# Design review: an antibody Fv against an HxlR-type protein

The target is an HTH hxlR-type domain-containing protein from Actinomycetes.

Target sequence: MPRRSYDQYCAVARALDAVGERWSLLIVRELLGGPRRYTDLHADLPGVSTDILATRLKQLEGEGLVERRRLERPANATVYELTPRGAELRPVVEALARWGGPDLGDPRPTDAVREHWYTAVDS

Starting Fv, numbered sequentially along each chain: VH: QVQLVQSGAEVKKPGASVKVSCKASGYGAKIFNIHWVRQAPGQGLEWMGYIWPYLSYTKYNEKFKGKATMTSDTSASTAYMELSSLRSDDTAVYYCARLTRARYNPSSYWGQGTTVTVSS VL: DIVMTQSPSTLSASVGDRVTITCKASQSISSRLAWYQQKPGKAPKLLISDAGKLQSGVPSRFSGSGSGTEFTLTISSLQPDDFATYFCQQKYTTLFTFGQGTKLEIK

In silico complex, binder last:
């Protein structure tokens, strides 16, 4: 089912209507570097179920933030990528990282780690 | 096994500037916040601010705004702190450090310190 | 700014003594306080985080307690290696502040 609105006349509330579901901004994070196959997205979002990931991708497509595209041969794979509107979420993801960074300690034994989470997308 | 290695001791005259480097190595070295802490002779620790190298975001202790400038070179995993218009009361050991508010697995990695001496 | 005030400034003690160092915050910082040990010519070493969480590799004779505005570091039986300067630090905000330090000297 589509996500219901907060029904608040507020730009922050409208933004959260689009990307406020659990996993949604993490999916955006994973697509900032370019198109990804579903299985690669799933591998870099540890703990998300396939049902949840599929649902969030469909929601983000419906919001015009993500699009599905089929690669040409020889890959012949379906990939997801950010639309131009979706890519405008980069400064939002970066603001979350800036705000959250002071609270980041050493990795716990159960933490997943991916190097691209810590590398600037543009130099 | 995070390591922070600072540049060597500096002797400067009043009015000069100095740039201290802090090279990070080990896990997460390119992305964690680098804090700067000064310790004047016989005195306590004084937090100066931090830089987040990913976007060169800085946060300064108000006392050091205008005196200290923090920059980074992400490709070299190196943070810099420059002191301008040096005075004799800028004589101190300057540390770079990885500090955190984290409740779980808080990190505390410190450079060896850089002694800056300002004398006529 | 959250001001951290340590007492005493200097403490003389003998090996085997029980030692207590106090840190007071100018406002409540919940339990968000760290203790550091610093030996001459060395960088500080984190001993305790969040008032009472002993860090890996730190001897169990070190303990911390407190919340709100008053915190203590206790060394239950002082060893020769423990003569150093001790600092508290609040991590309640991202504008970190340190206490002025307590120098623990051999009597």
């Amino acid at each position: 089912m589509p996500r219901r609105s907060y029904d608040q006349y507020c730009a922050v509330a409208r933004a959260l209507d689009a990307v406020g579901e659990r996993w949604s901004l993490l999916i955006v994070r994973e697509l900032l570097g370019g198109p990804r196959r579903y299985t690669d997205l799933h591998a870099d979002l540890p703990g998300v179920s396939t049902d949840i990931l599929a649902t969030r991708l469909k929601q983000l497509e419906g919001e015009g933030l993500v699009e599905r595209r089929r690669l040409e041969r020889p890959a012949n794979a379906t990939v997801y990528e950010l639309t131009p509107r979706g890519a405008e979420l980069r400064p939002v993801v970066e603001a979350l990282a800036r705000w959250g960074g002071p609270d980041l300690g050493d990795p716990r034994p159960t933490d997943a780690v991916r190097e691209h989470w810590y590398t600037a997308v543009d130099s | 096994q995070v390591q922070l290695v600072q540049s060597g001791a500096e002797v400067k005259k009043p009015g000069a500037s100095v740039k201290v480097s802090c090279k990070a190595s080990g896990y997460g070295a390119k992305i964690f916040n680098i804090h700067w802490v000064r310790q004047a002779p016989g005195q306590g620790l004084e937090w100066m601010g931090y830089i987040w190298p990913y976007l060169s975001y800085t946060k300064y202790n108000e006392k050091f705004k205008g005196k200290a400038t923090m920059t980074s070179d992400t490709s070299a995993s190196t943070a810099y702190m420059e002191l301008s218009s040096l005075r004799s009361d800028d004589t101190a050991v300057y540390y770079c450090a990885r500090l955190t508010r984290a409740r779980y697995n808080p990190s505390s990695y410190w450079g060896q310190g850089t002694t800056v001496t300002v004398s006529s | 700014d959250i001001v951290m005030t340590q007492s005493p400034s200097t403490l003389s003690a003998s090996v085997g003594d029980r030692v207590t160092i106090t840190c007071k915050a100018s406002q409540s910082i919940s339990s968000r306080l760290a203790w550091y040990q610093q030996k001459p010519g060395k960088a500080p070493k984190l001993l305790i985080s969040d008032a009472g969480k002993l860090q890996s590799g730190v001897p169990s004779r070190f303990s911390g307690s407190g919340s709100g505005t008053e915190f203590t570091l206790t060394i239950s039986s002082l060893q020769p290696d423990d003569f150093a300067t001790y600092f508290c630090q609040q991590k309640y905000t991202t504008l970190f502040t340190f206490g002025q330090g307590t120098k623990l000297e051999i009597k």

All structures and outcomes below are computed predictions, plausible but untested by experiment.

## Round 1: VH F32Q/W52Q and VL L95S

With VH F32Q/W52Q and VL L95S, predicted affinity increases. In CDR-H1, VH F32 has no stable contact, whereas glutamine hydrogen-bonds to the backbone of target G105. In CDR-H2, VH W52 rests against target A97 and R98; glutamine bonds to both backbones and still packs on R98. Polar amides plausibly suit this accessible backbone, though no mutation is tested alone. VL position 95 makes no steady contact before or after. This variant becomes the incumbent.

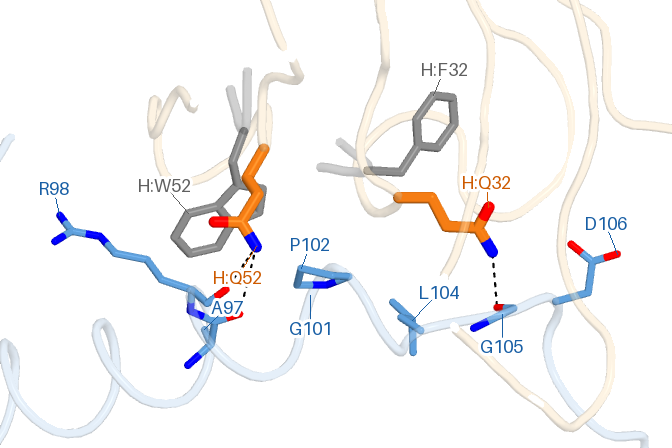
VH W52Q and F32Q, with old side chains gray, new ones orange, and target residues including A97, R98 and G105 blue. Only one of the repeated predictions is pictured each time, with dashes for its possible hydrogen bonds; some don't hold up in repeat predictions, and the text doesn't count them.

## Round 2: VH Q32L/Q52M/P53M

VH Q32L/Q52M/P53M leaves predicted affinity about the same. Both glutamines' hydrogen bonds disappear, although VH M52 still lies against target R98, and VH position 53 remains without lasting contact. VH R98 gains a bond to the backbone of target L104, which may compensate. The glutamine bonds appear replaceable, and the incumbent stays.

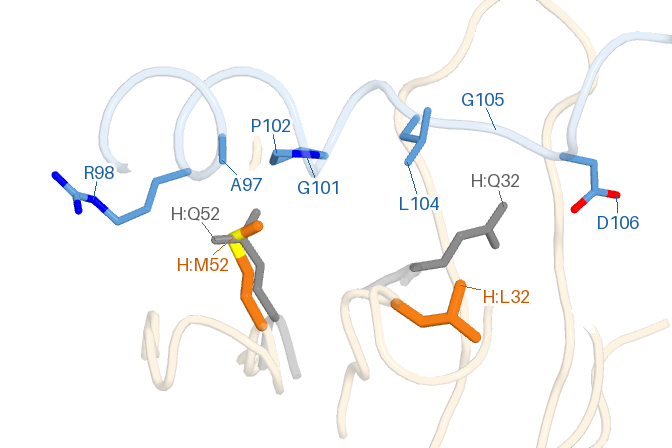
VH Q52M and Q32L with target A97, R98, L104 and G105.

## Round 3: VH Q32L/Y104D

Predicted affinity is essentially unchanged by VH Q32L/Y104D. In CDR-H3, aspartate replaces tyrosine's packing on target R108 with a salt bridge, and VH K30 pairs with target E115. Leucine again gives up the bond to target G105, while VH Q52 loses its bond to target A97. Gains and losses may cancel, and neither mutation is kept.

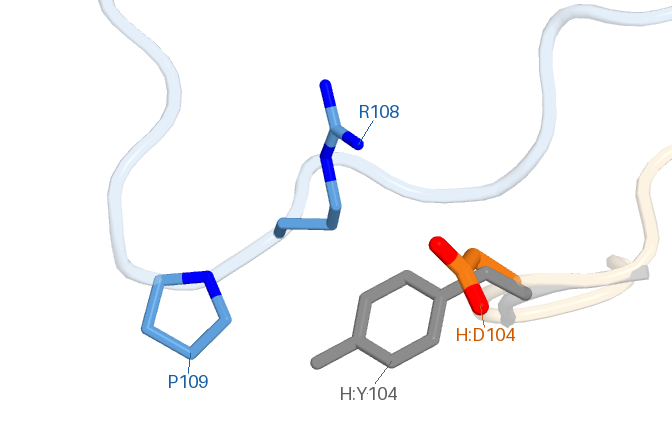
VH Y104D with target R108 and P109.

## Round 4: VH N33S/R101P/Y104F

After VH N33S/R101P/Y104F, predicted affinity is far lower. The variant cannot be placed reliably, so its contacts are unknown. In the incumbent, VH R101 packs on target P102 and D103, bonds backbone to backbone with the former and forms a salt bridge with the latter. Proline has neither the charge nor a backbone NH, making it the likeliest cause. The other mutations, beside target G101 and R108, could also contribute.

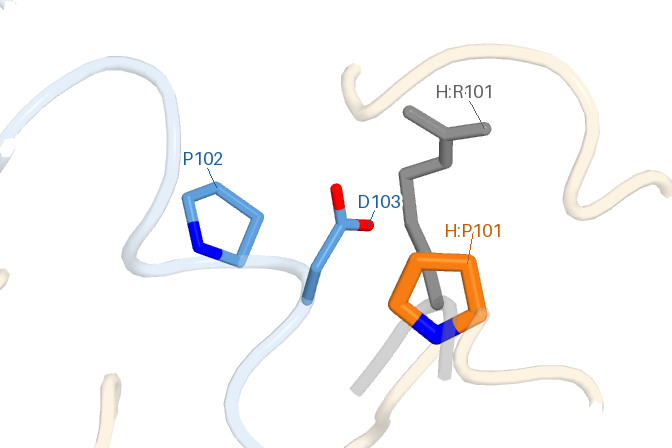
VH R101P with target P102 and D103.

## Round 5: VH Y50G/L55W

VH Y50G/L55W lowers predicted affinity. Glycine removes a glancing CDR-H2 contact with target P102. VH L55 packs on target A97 and R98, while tryptophan packs on A97 and Y118 and uses its backbone to bond with R98 and T119. Despite these and other new bonds, VH Y27, I31 and Q32 lose their contacts with target P107, Y118 and G105, respectively. Redistributing bulk in CDR-H2 may unsettle neighboring CDR-H1.

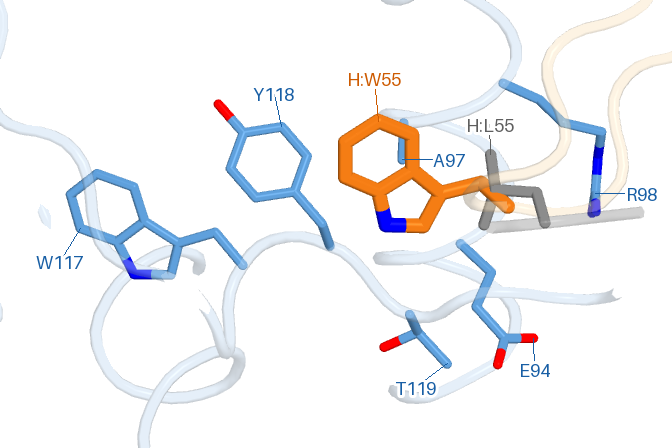
VH L55W with target A97, R98, Y118 and T119.

## Round 6: VH Y54W/Y109R

With VH Y54W/Y109R, predicted affinity holds roughly steady. The ring at VH position 54 shifts from target Y118 to A97. Arginine at VH position 109 only grazes target D106, giving up tyrosine's hydrogen bond and packing, but VH R98 forms a salt bridge to that aspartate, perhaps offsetting the loss. The incumbent is retained.

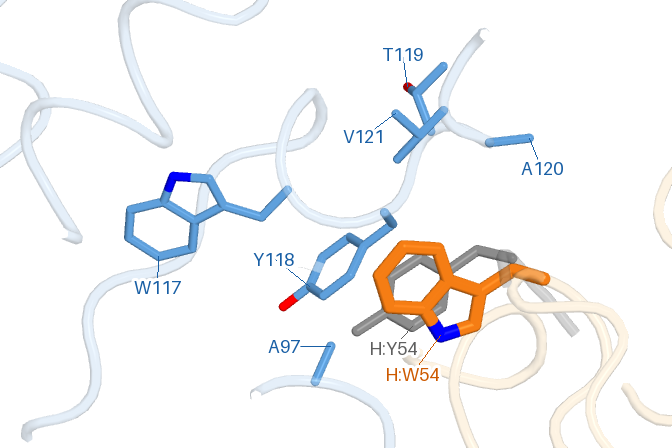
VH Y54W with target A97 and W117 through V121.

## Round 7: VH I31E/Q32Y/L55F

Predicted affinity decreases with VH I31E/Q32Y/L55F. Glutamate keeps isoleucine's contact with target Y118 and adds L104, but puts a charge against largely nonpolar side chains. Tyrosine loses the bond to target G105, and phenylalanine packs on target E94 and A97 instead of A97 and R98. Any of these could be costly, as could CDR-H3's lost packing on target G105 and R108.

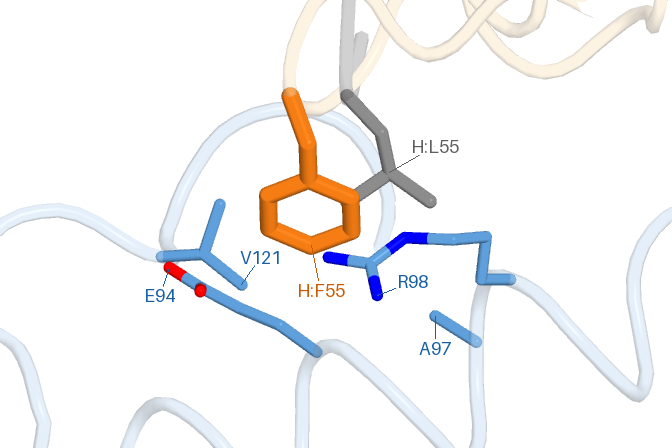
VH L55F with target E94, A97 and R98.

## Round 8: VH G28L

VH G28L raises predicted affinity. Glycine at this CDR-H1 position has no persistent contact, whereas leucine packs on target P107, taking over from VH Y27. VH Q32 also gains a hydrogen bond to target D106. An aliphatic side chain suits proline's nonpolar ring, although replacing glycine may also help by steadying the loop. The mutation joins the incumbent.

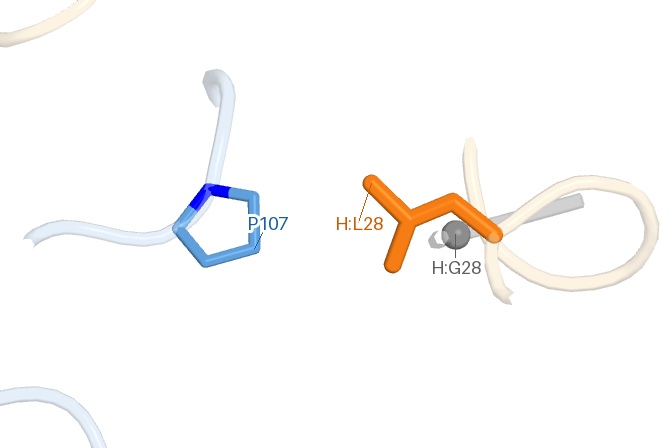
VH G28L with target P107.

## Round 9: VH I31L/L55N

For VH I31L/L55N, predicted affinity is lower. Leucine preserves the packing of VH I31 on target Y118. Asparagine, however, abandons the packing of VH L55 on target A97 and R98 and merely brushes the arginine, where VH Q52 also trades packing for a backbone bond. Reduced nonpolar coverage of this helix is the likelier explanation.

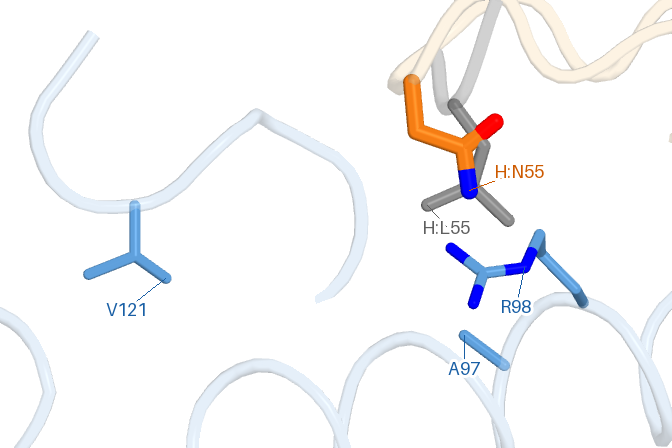
VH L55N with target A97, R98 and V121.

## Round 10: VH Q52N/Y54H

VH Q52N/Y54H decreases predicted affinity. Asparagine, one methylene shorter than glutamine, appears unable to reach target A97 and R98. Histidine still packs on target Y118 and bonds to its backbone, but loses the backbone pairing of VH Y54 with target V121. VH T100 also loses its bonds to target P102 and L104, so the cost may extend into CDR-H3.

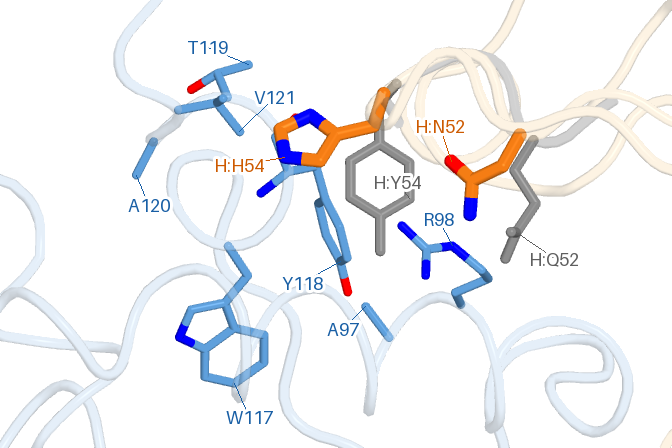
VH Y54H and Q52N with target A97, R98, Y118 and V121.

## Round 11: VH P106G and VL S31N

Predicted affinity is higher with VH P106G and VL S31N. The CDR-H3 proline only skims target D106, and neither its replacement nor either residue at the CDR-L1 position makes a stable contact. VH Y50 gains packing on target P102, while VH Q32 and N105 lose bonds to target D106 and P107, respectively. These contacts do not explain the gain, though glycine may let the loop relax. Both mutations enter the incumbent.

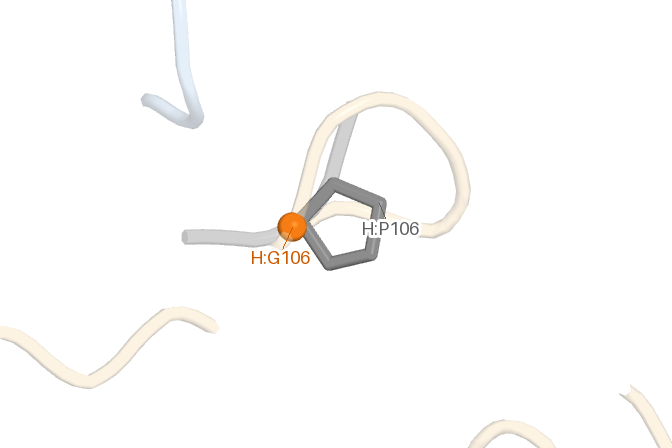
VH P106G, with no target residue near enough to be drawn.

## Round 12: VH N33S/Q52E/L55N

VH N33S/Q52E/L55N sharply decreases predicted affinity. Serine, like the asparagine it replaces, lightly touches target G101 and P102. VH E52 and N55 keep only marginal contact with target A97 and R98, and glutamate forms no salt bridge despite the nearby arginine. VH Y50 also loses its packing on target P102, and VH Y54 its bond to target V121, suggesting that CDR-H2 loosens as a whole.

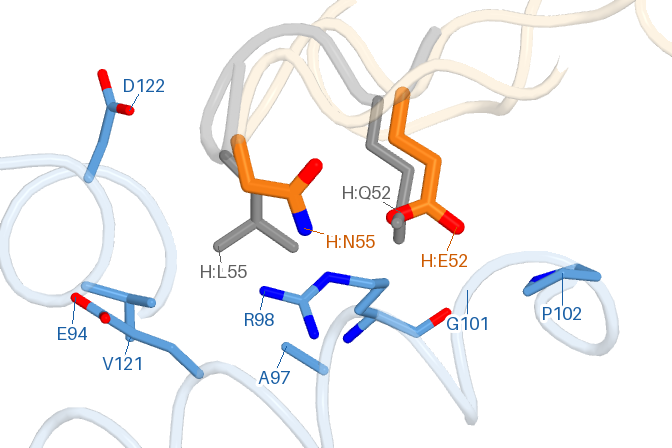
VH Q52E and L55N with target A97, R98, G101 and P102.

## Round 13: VH A102Y

With VH A102Y, predicted affinity decreases. This CDR-H3 alanine sits lightly against target P102 through G105. Tyrosine packs on target D103 and G105, but VH Y50 loses its packing on target P102. The larger ring may disturb the fit around the target loop more than its added contacts repay.

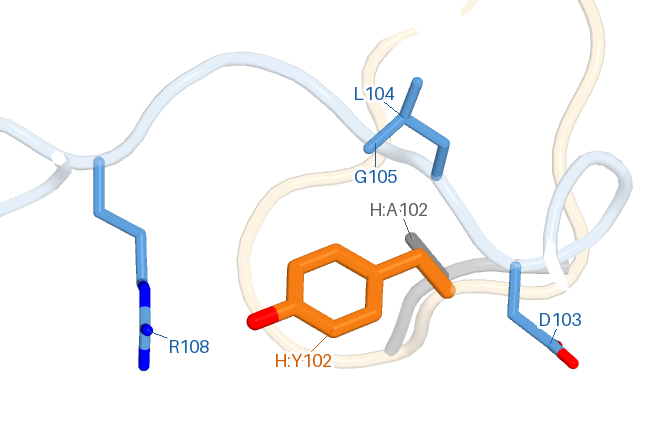
VH A102Y with target D103, L104, G105 and R108.

## Round 14: VH Q32L/Q52W

Predicted affinity is much lower with VH Q32L/Q52W. Leucine drops the bond to target G105, while tryptophan packs on target A97, R98 and G101 without glutamine's bond to A97. Contacts from VH K30, Y50 and Y54 to target E115, P102 and V121 also vanish. Since VH Q32L is tolerated in rounds 2 and 3, tryptophan's bulk is the stronger suspect, although those rounds use an earlier incumbent.

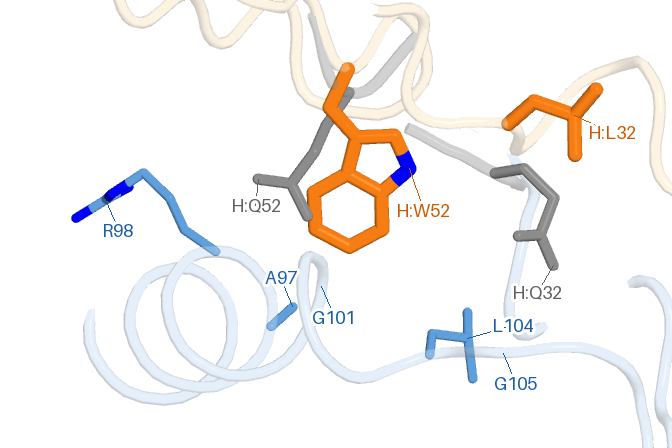
VH Q52W and Q32L with target A97, R98, G101 and G105.

## Round 15: VH N33A/Y54F

VH N33A/Y54F gives lower predicted affinity. Alanine loses asparagine's faint contact with target G101 and P102. Phenylalanine stays on target Y118, but the backbone bond to target V121 disappears, as does VH Q52's packing on target R98. Tyrosine's hydroxyl does not make that bond, so either mutation may act indirectly through loop shape.

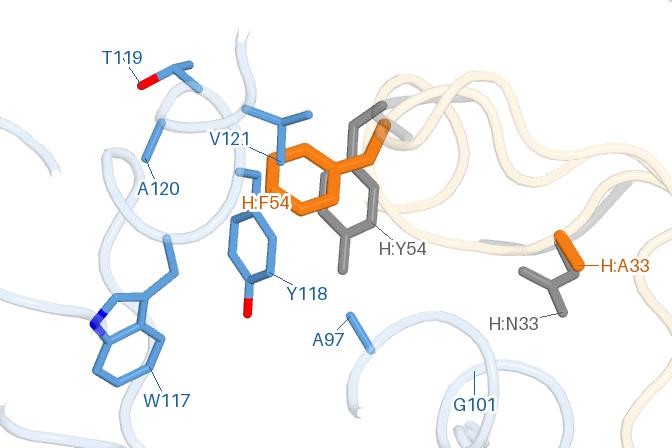
VH Y54F and N33A with target G101, Y118 and V121.

## Round 16: VH S107Y

Predicted affinity decreases steeply with VH S107Y. The incumbent's CDR-H3 serine hydrogen-bonds to target D106, while the variant yields no trustworthy bound structure. A tyrosine ring probably cannot fit where the small serine reaches the carboxylate. The incumbent stands.

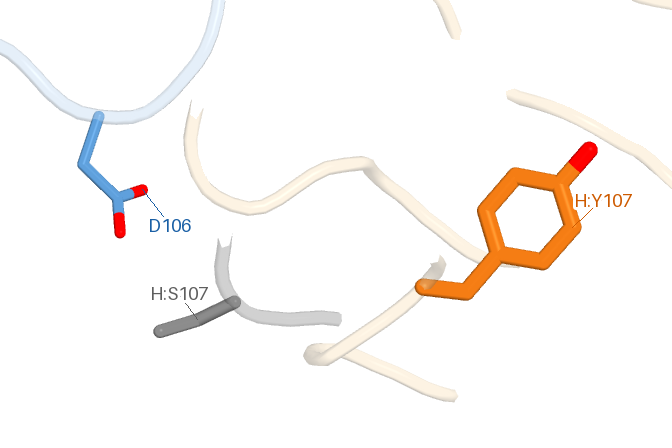
VH S107Y laid onto the incumbent's pose, with target D106.

## The resulting design and the target's preferences

The best design is the round 11 incumbent, carrying VH G28L/F32Q/W52Q/P106G and VL S31N/L95S. Its predicted affinity is far higher than the starting design's, and its interface is modelled with confidence.

Final Fv: VH: QVQLVQSGAEVKKPGASVKVSCKASGYLAKIQNIHWVRQAPGQGLEWMGYIQPYLSYTKYNEKFKGKATMTSDTSASTAYMELSSLRSDDTAVYYCARLTRARYNGSSYWGQGTTVTVSS VL: DIVMTQSPSTLSASVGDRVTITCKASQSISNRLAWYQQKPGKAPKLLISDAGKLQSGVPSRFSGSGSGTEFTLTISSLQPDDFATYFCQQKYTTSFTFGQGTKLEIK

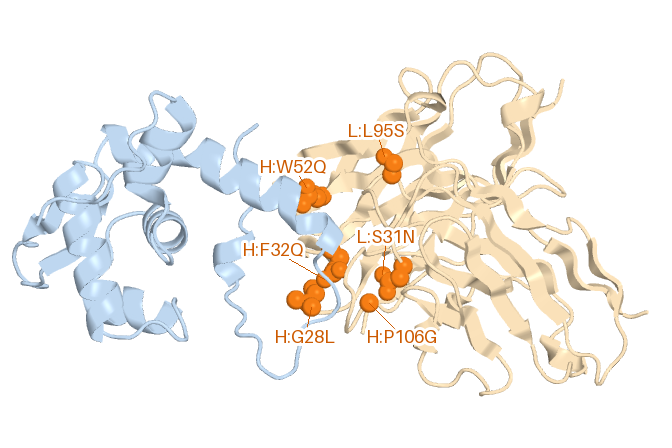
The whole final complex, with the target pale blue, the binder pale orange and side chains that differ from the start as orange spheres.

The predictions favor a largely polar grip on the target's P102 to D106 stretch. VH Q32, T100, R101 and N105 bond to its backbone. VH R101 and R98 supply positive charges for target D103 and D106, respectively, and VH S107 and Y109 offer hydroxyls to D106. VH Y50 and VL T94 pack on target P102, while VH K30 pairs with target E115 farther along.

Against target A97 and R98, they favor a long, slender, uncharged side chain at VH position 52 (glutamine, with methionine apparently tolerated) and leucine at VH position 55, supported by VH Y57. Target Y118 takes nonpolar packing from VH I31 and Y54. VH G28L is the only gain isolated to one mutation, though in the final model VH Y27 again provides the packing on target P107, so leucine's benefit may be indirect.

The clearest things to avoid are bulky rings at VH positions 102 and 107. Evidence from combined mutations also argues against proline at VH position 101, shrinking VH N33, replacing VH L55 with asparagine or an aromatic, and making VH Q52 shorter, acidic or bulky. Added contacts do not reliably raise predicted affinity when neighboring residues lose theirs.